# A nanobody against galactosyldiacylglycerol synthase

The target is a bacterial galactosyldiacylglycerol synthase.

Target sequence: MISLKLKDTGTYLGTVEERDLQVLINQLEEEHKADTDYFICLDTIDLLAENGGSKHLISLLQQAVGESEGVEIAWTKG

Starting nanobody, numbered sequentially along the chain: DVQLVESGGGLVQAGGSLRLSCAASGFTFDTATEYWGRQAPGKGREWVSDIIVIDGRTYYASSVKGRFTISRDNAKNTLYLQMNNLKPEDTALYYCVKTVLRGGRFDGDVWGQGTQVTVSS

Folding the sequences together gives this model.
């Protein structure tokens, strides 16, 4: 079970499953895998949706990004 | 302005049940996620359970799954945690958090101060 937060504010976004985290890791390989945070924009969301991102994951990220240029999301394993 | 108030805590024997409530004060706001956390003496905060408002999904920490049930009463704008088969390890300050939506986007969160749950052996 994986908790997602906004990095800058610590605002809790919600819980996703470990398969969702694996999709994030696999699709964002350009970033260092040791990092527990990712920059997410609408293009990132589109990429995740095309490559196995669950509707649950996508919905949380869409709410996080909204109409902004993007947000930094951090995760922790429970 | 808006405050969350938890209630329903107390002292209970192992095997017992409690129902926690979390209510917002006098005006409503849209929320994205509502959750319960807890903090045992000398420990960090532990996430317990959440409910994702947009799709109704609920999630539980493995330590409470099958014993605790999170729910919402939309008419009362109240979040609940039904805790059954309580164990001494469940002793903690339980607090609720609601993440705020404004214009369809996350806009911070509101925290309660917590309600103490003490489970005696």
């Amino acid at each position: 079970m994986i908790s997602l937060k906004l990095k800058d504010t610590g605002t809790y976004l919600g819980t996703v499953e470990e398969r969702d985290l694996q999709v994030l890791i696999n699709q964002l390989e350009e970033e260092h895998k040791a990092d527990t945070d990712y920059f997410i924009c609408l293009d990132t969301i589109d990429l995740l949706a095309e490559n196995g991102g669950s509707k649950h994951l996508i919905s949380l990220l869409q709410q996080a990004v909204g109409e902004s240029e993007g947000v930094e999301i951090a995760w922790t394993k429970g | 302005d808006v405050q969350l108030v938890e209630s329903g805590g107390g002292l209970v024997q192992a095997g017992g049940s409690l129902r926690l409530s979390c209510a917002a004060s006098g005006f409503t706001f849209d929320t994205a996620t509502e959750y319960w956390g807890r903090q045992a003496p000398g420990k960090g905060r532990e996430w317990v359970s959440d409910i994702i408002v947009i799709d109704g999904r609920t999630y539980y920490a493995s330590s409470v799954k099958g014993r605790f049930t999170i729910s919402r009463d939309n008419a009362k704008n109240t979040l609940y945690l039904q805790m059954n088969n309580l164990k001494p390890e469940d002793t903690a300050l339980y607090y609720c958090v609601k993440t705020v939506l404004r214009g369809g986007r996350f806009d911070g969160d509101v925290w309660g101060q917590g309600t103490q749950v003490t489970v005696s052996s």

Every structure and every change in binding described here comes from computation, not from measurement.

## Position 54 in CDR2

The first mutant has aspartate in place of the nanobody's Ile54, and it comes out behind the starting design in the prediction. A branched hydrocarbon gives way to a negative charge, but neither version settles reliably on the target, so no contact accounts for the difference. The starting design remains the baseline, the best design so far and the one on which the next substitution is made.

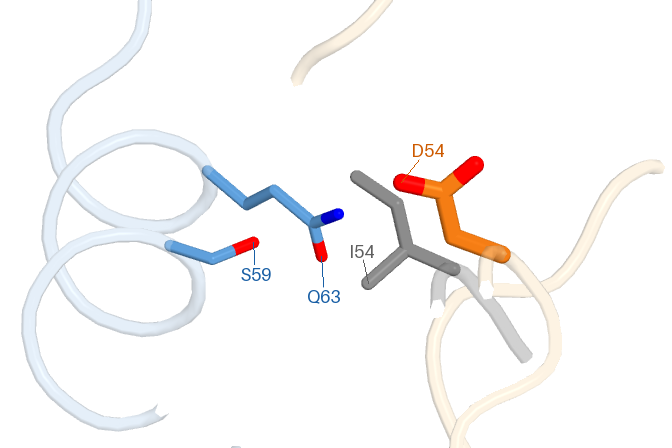
Aspartate (orange) in place of Ile54 (gray), with the target's Ser59 and Gln63 in blue. Here and below, any dashes link polar atoms that lie close in one sampled model; the discussion ignores those that don't recur across predictions.

Histidine in place of Ile54 also falls behind in the prediction, again with no dependable binding geometry. Both replacements are more polar than isoleucine, which may indicate a preference for a nonpolar side chain here.

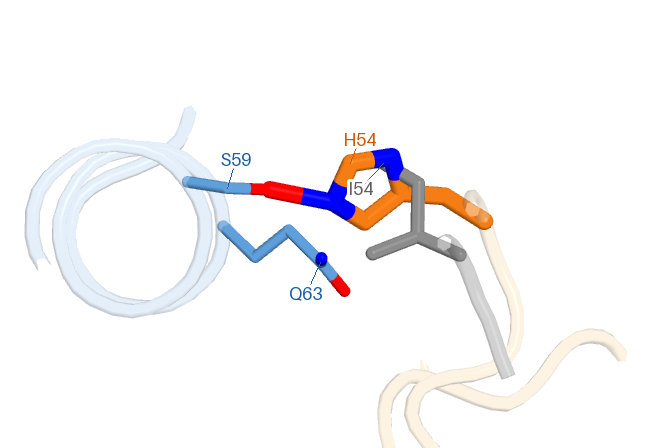
Histidine in place of Ile54, with target residues Ser59 and Gln63.

## Across the three binding loops

With serine in place of Leu101, in CDR3, the prediction puts the mutant behind the baseline. A small hydroxyl replaces a sizeable nonpolar group, but the complex is too uncertain to show what is lost.

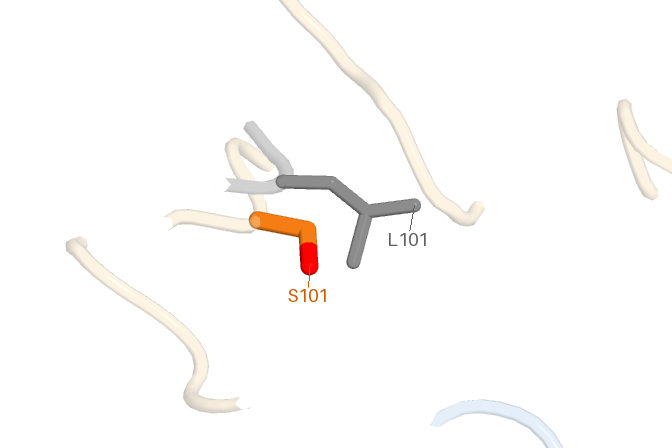
Serine in place of Leu101, with the old binder overlaid on the new pose and no target residue near enough to draw.

Serine in place of Ala32, in CDR1, comes out behind in the prediction. The substitution adds only a hydroxyl group, and without a settled interface its cost is unexplained.

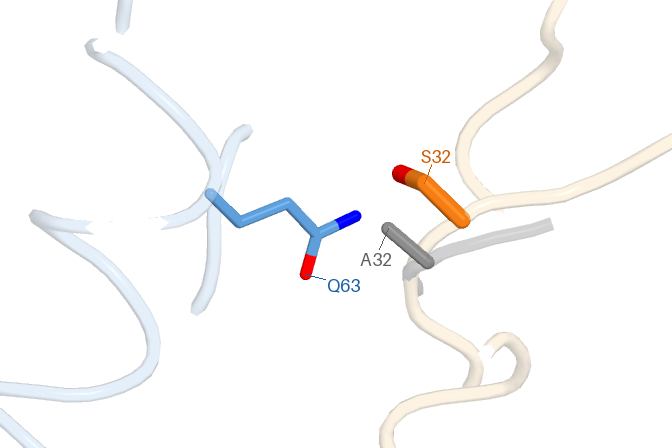
Serine in place of Ala32, with the target's Gln63.

Asparagine in place of Asp55, in CDR2, trails the baseline in the prediction. It keeps roughly the same shape while removing the charge, though the docking is too doubtful to identify a partner for either side chain.

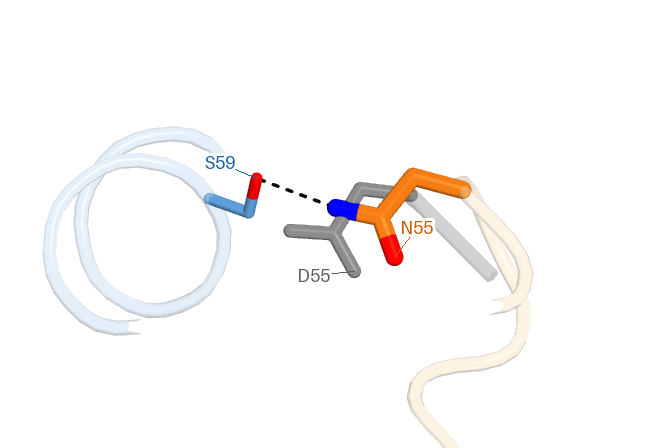
Asparagine in place of Asp55, with the target's Ser59 and the old binder overlaid on the new pose.

In CDR3, isoleucine in place of Gly108 ends up behind in the prediction. It adds bulk and restricts the backbone, and the nanobody still finds no definite place on the target.

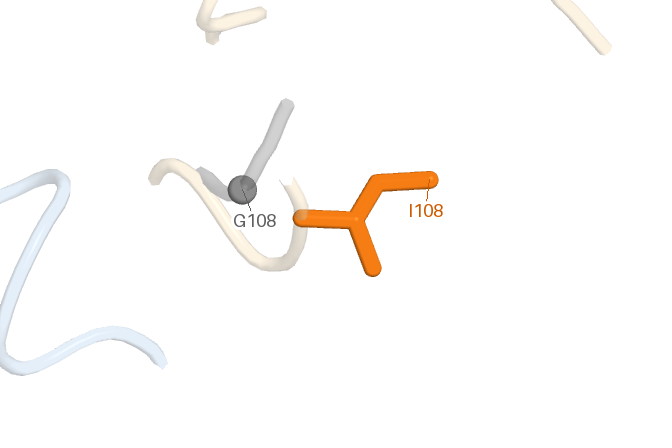
Isoleucine in place of Gly108, with the old binder overlaid on the new pose and no target residue within drawing range.

Asparagine in place of Gly108 comes out about level with the baseline in the prediction. The new side chain only grazes the target's Thr11. Glycine is apparently not essential here, perhaps because asparagine can adopt some backbone angles that suit glycine and strain isoleucine. The substitution is not kept.

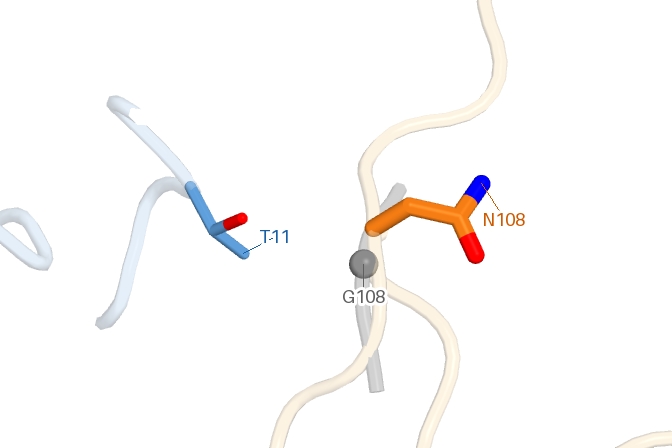
Asparagine in place of Gly108, with the target's Thr11.

The mutant with asparagine in place of Tyr59, in CDR2, lands behind in the prediction. It gives up a broad aromatic surface, but neither model is firm enough to show what that surface meets.

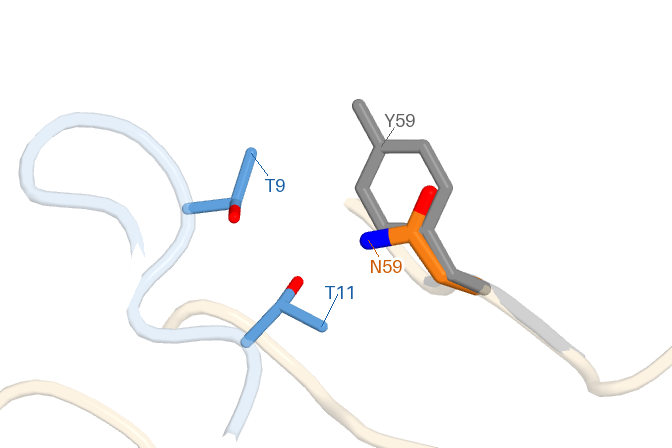
Asparagine in place of Tyr59, with target residues Thr9 and Thr11 and the old binder overlaid on the new pose.

Serine in place of Asp50, also in CDR2, comes out behind in the prediction as well. The side chain becomes shorter and neutral, and there are no trustworthy contacts to compare. The baseline is still the starting design.

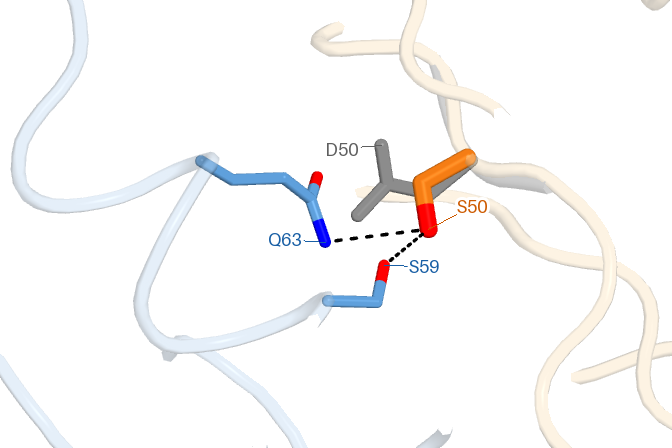
Serine in place of Asp50, with target residues Ser59 and Gln63 and the old binder overlaid on the new pose.

## The middle of CDR3

Leucine in place of Phe106 comes out far ahead in the prediction. The nanobody now takes up a well-defined position, with Leu106 resting against the target's Leu6 and Leu13, both in strands, and Gln63 and Ala64, in a helix. Its backbone also forms a hydrogen bond with the backbone of Gln63.

This largely nonpolar patch suits a hydrocarbon side chain. Phenylalanine is nonpolar too, so the likely distinction is shape: leucine may fit between strands and helix where a larger, rigid ring does not. This mutant becomes the baseline.

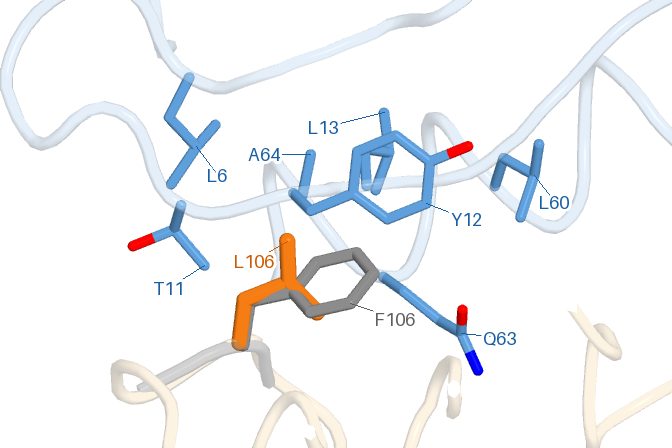
Leucine in place of Phe106, with target residues Leu6, Thr11, Tyr12, Leu13, Leu60, Gln63 and Ala64.

With asparagine in place of Gly104, the prediction is essentially unchanged. The glycine only brushes the target's Gln63, whereas asparagine lies against Glu67 in a target loop. Meanwhile the nanobody's Arg105 leaves target Gly66, and its Leu106 loses both the contact with target Leu13 and the backbone hydrogen bond to Gln63. The gain and the losses plausibly cancel, and the baseline keeps its glycine.

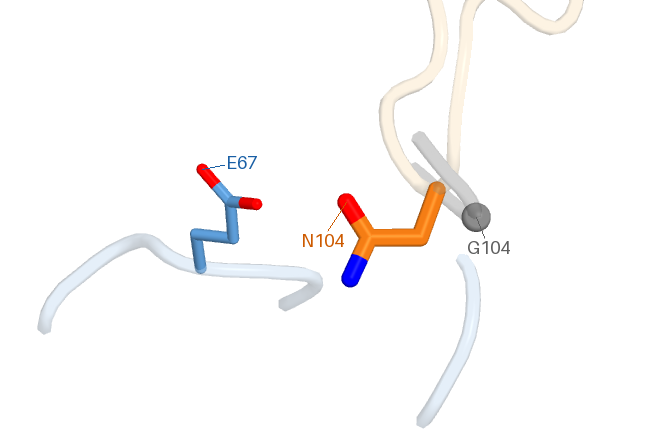
Asparagine in place of Gly104, with the target's Glu67.

## CDR2 between a helix and a strand

Arginine in place of Ile54 falls far behind in the prediction. In the baseline, the isoleucine sits against Ser59 on the target's helix, while the mutant has no reliable placement at all. Aspartate, histidine and arginine have now each cost something here, albeit on two different baselines. This suggests that a compact nonpolar side chain suits the position better than a charge of either sign.

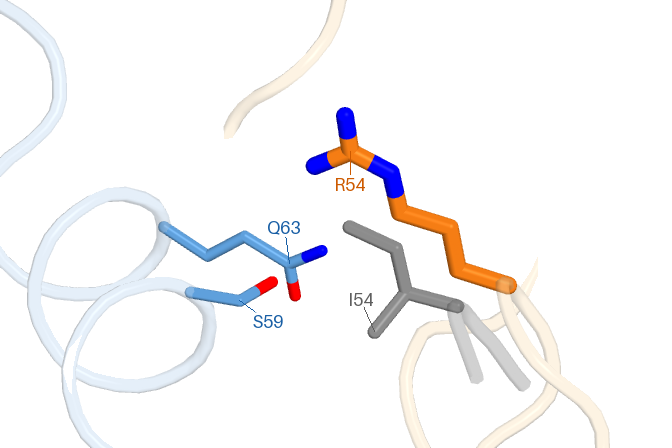
Arginine in place of Ile54, with target residues Ser59 and Gln63.

Serine in place of Asp50, this time on the baseline carrying Leu106, comes out far behind in the prediction. The aspartate forms hydrogen bonds with the target's Tyr12 and Thr15 and also lies against Tyr12. With serine, the complex is no longer well defined. A carboxylate offers two oxygens as acceptors, and a shorter side chain with a single hydroxyl probably cannot span the same partners.

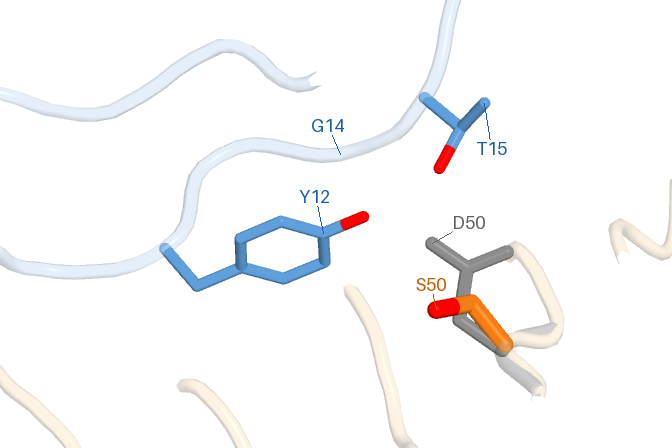
Serine in place of Asp50, overlaid on the baseline's pose, with target residues Tyr12, Gly14 and Thr15.

The prediction for tyrosine in place of Asp50 is likewise far behind, and the nanobody again loses its definite position. Tyrosine can form hydrogen bonds, but its hydroxyl sits at the far end of a bulky ring. Since both a smaller and a larger replacement fare poorly, the site appears to depend on the reach and acceptor geometry of aspartate.

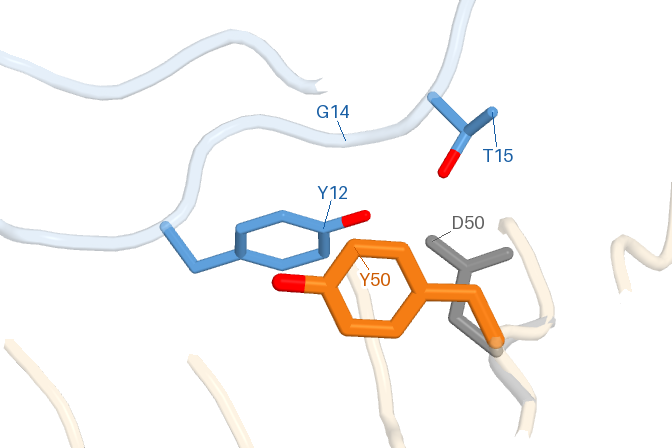
Tyrosine in place of Asp50, overlaid on the baseline's pose, with target residues Tyr12, Gly14 and Thr15.

Leucine in place of Ile52 moves ahead in the prediction. Isoleucine touches the target's Gly14 and His56, while leucine, an isomer that branches one carbon farther out, keeps only His56. Elsewhere, the nanobody's Thr33 gains a contact with target Leu13, and its Tyr59 gains one with target His56. Its Ile54, Leu101 and Arg105 part from the target's Ser59, Gln63 and Gly66, respectively.

The altered branching may let the nanobody seat itself more comfortably, although such a mixed exchange of contacts does not establish the cause. Leu52 joins Leu106 in the baseline.

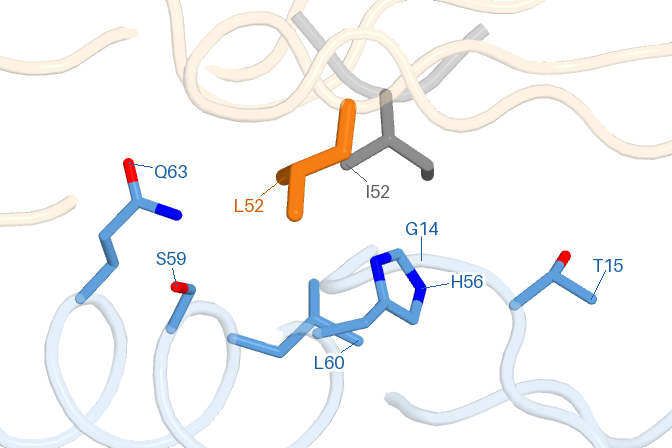
Leucine in place of Ile52, with target residues Gly14, Thr15, His56, Ser59, Leu60 and Gln63.

## CDR3 beside the target's Ser68 loop

Threonine in place of Arg105 comes out far behind in the prediction. The arginine makes only glancing contact with the target's Ser68, and threonine has no consistent partner. The mutant even adds contacts elsewhere: its framework residue Trp47 meets target Met1, and its Asp50 and Asp109 form hydrogen bonds to the target backbone at Thr15 and Tyr12, respectively.

The contacts do not explain so large a setback. The lost positive charge near the target's Glu67 might matter, as might the effect of a β-branched residue on the shape of CDR3.

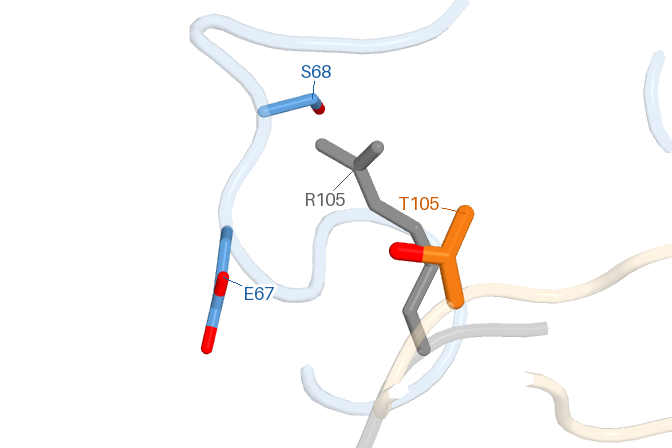
Threonine in place of Arg105, with target residues Glu67 and Ser68.

## Around the target's His56

With glutamine in place of Leu52, the mutant drops far behind in the prediction. Glutamine still lies against target His56, and the nanobody's Trp47 picks up target Met1, but its Thr33 loses target Leu13. Isoleucine and leucine are both nonpolar, so a reasonable inference is that an amide pays to shed water here without finding a hydrogen bond in return.

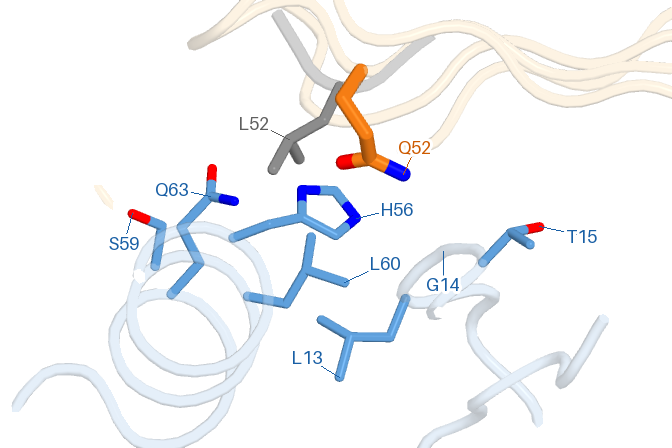
Glutamine in place of Leu52, with target residues Leu13, Gly14, Thr15, His56, Ser59, Leu60 and Gln63.

Leucine in place of Tyr59, in CDR2, also finishes far behind in the prediction. The tyrosine spans the target's Met1, Thr15, Glu17 and His56. Leucine retains Thr15 and Glu17 and adds Val16, but it reaches neither Met1 nor His56.

The disturbance spreads, as the nanobody's Leu52 and Asp55 both lose their hold on His56 and its Asp50 no longer rests against target Tyr12. A new contact from Trp47 to target Met1 and a hydrogen bond from Arg57 to target Ser59 evidently do not compensate. The aromatic ring seems both to cover target surface and to keep its CDR2 neighbors in position.

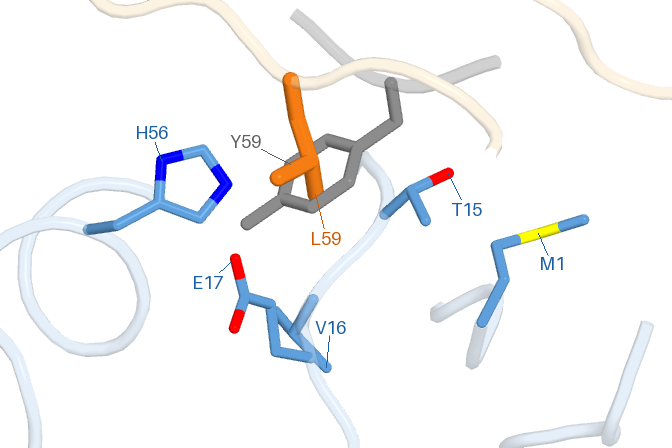
Leucine in place of Tyr59, with target residues Met1, Thr15, Val16, Glu17 and His56.

## CDR1 facing the target's Gln63

Leucine in place of Ala32 comes out far ahead in the prediction. Alanine scarcely reaches the target's Gln63, whereas leucine makes full contact with both Gln63 and Leu13. The nanobody's Thr33, Trp47 and Ile54 also gain contacts, with target Gly14, Met1 and Gln63, respectively.

The longer hydrocarbon probably fills space beside the patch that Leu106 occupies. That reading is consistent with the earlier serine at position 32, which adds polarity but little reach. The substitution is kept.

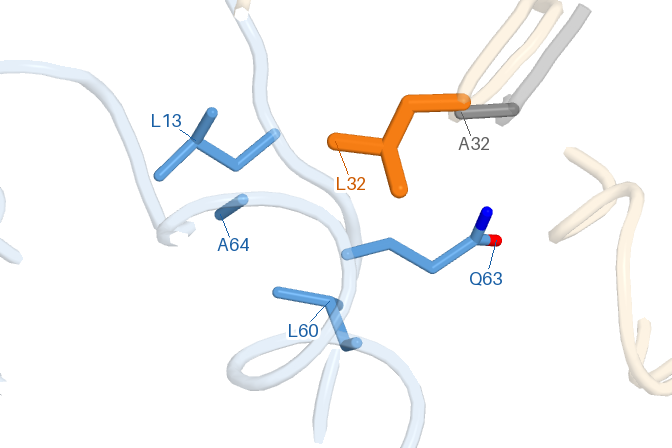
Leucine in place of Ala32, with target residues Leu13, Leu60, Gln63 and Ala64.

## The interface as a whole

The best design overall carries leucine in place of each of Ala32, Ile52 and Phe106. It comes out far ahead of the starting design in the prediction, and its interface is modeled with confidence.

Final nanobody: DVQLVESGGGLVQAGGSLRLSCAASGFTFDTLTEYWGRQAPGKGREWVSDILVIDGRTYYASSVKGRFTISRDNAKNTLYLQMNNLKPEDTALYYCVKTVLRGGRLDGDVWGQGTQVTVSS

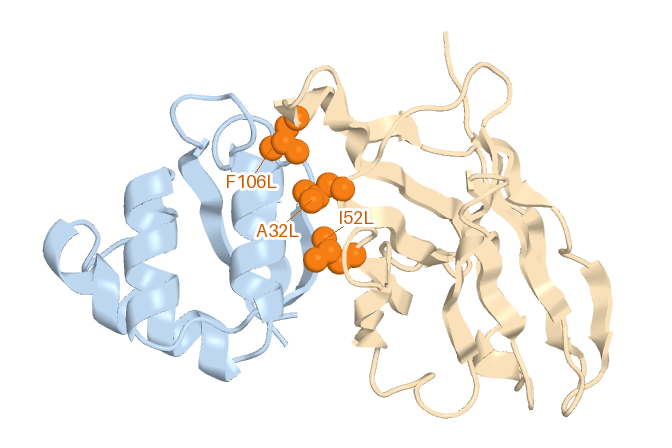
The final complex, with the target in pale blue, the nanobody in pale orange and the side chains that differ from the start as orange spheres.

The predictions favor a binder that brings aliphatic side chains to the region where the target's strands meet its helix. The nanobody's Leu106 covers target Leu6, Leu13 and Ala64, its Leu32 covers Leu13 and Gln63, and its Leu52 covers His56 and Leu60. Its Ile54, which is preferred over every polar replacement tried, also lies against Gln63.

Around these, the favored design keeps a set of aromatic and polar contacts. Asp50 forms hydrogen bonds with target Tyr12 and Thr15, while Tyr59 stretches across target Met1, Thr15, Glu17 and His56. Asp55 bonds to target His56, and Arg57 forms a salt bridge with target Glu17. In CDR3, Gly104 and Arg105 bond to the backbone of target Glu67. The nanobody's Thr33, Tyr35, Trp47 and Thr99 all engage target Tyr12, although no substitution tests them or Arg57.

The predictions disfavor polar replacements at binder positions 32, 52 and 54, phenylalanine at 106, serine or tyrosine at 50, leucine at 59 and threonine at 105. On weaker evidence, from complexes of uncertain geometry, they also disfavor asparagine at 55, serine at 101 and isoleucine at 108. What they favor is leucine at 32, 52 and 106, with Asp50, Ile54, Tyr59 and Arg105 left in place.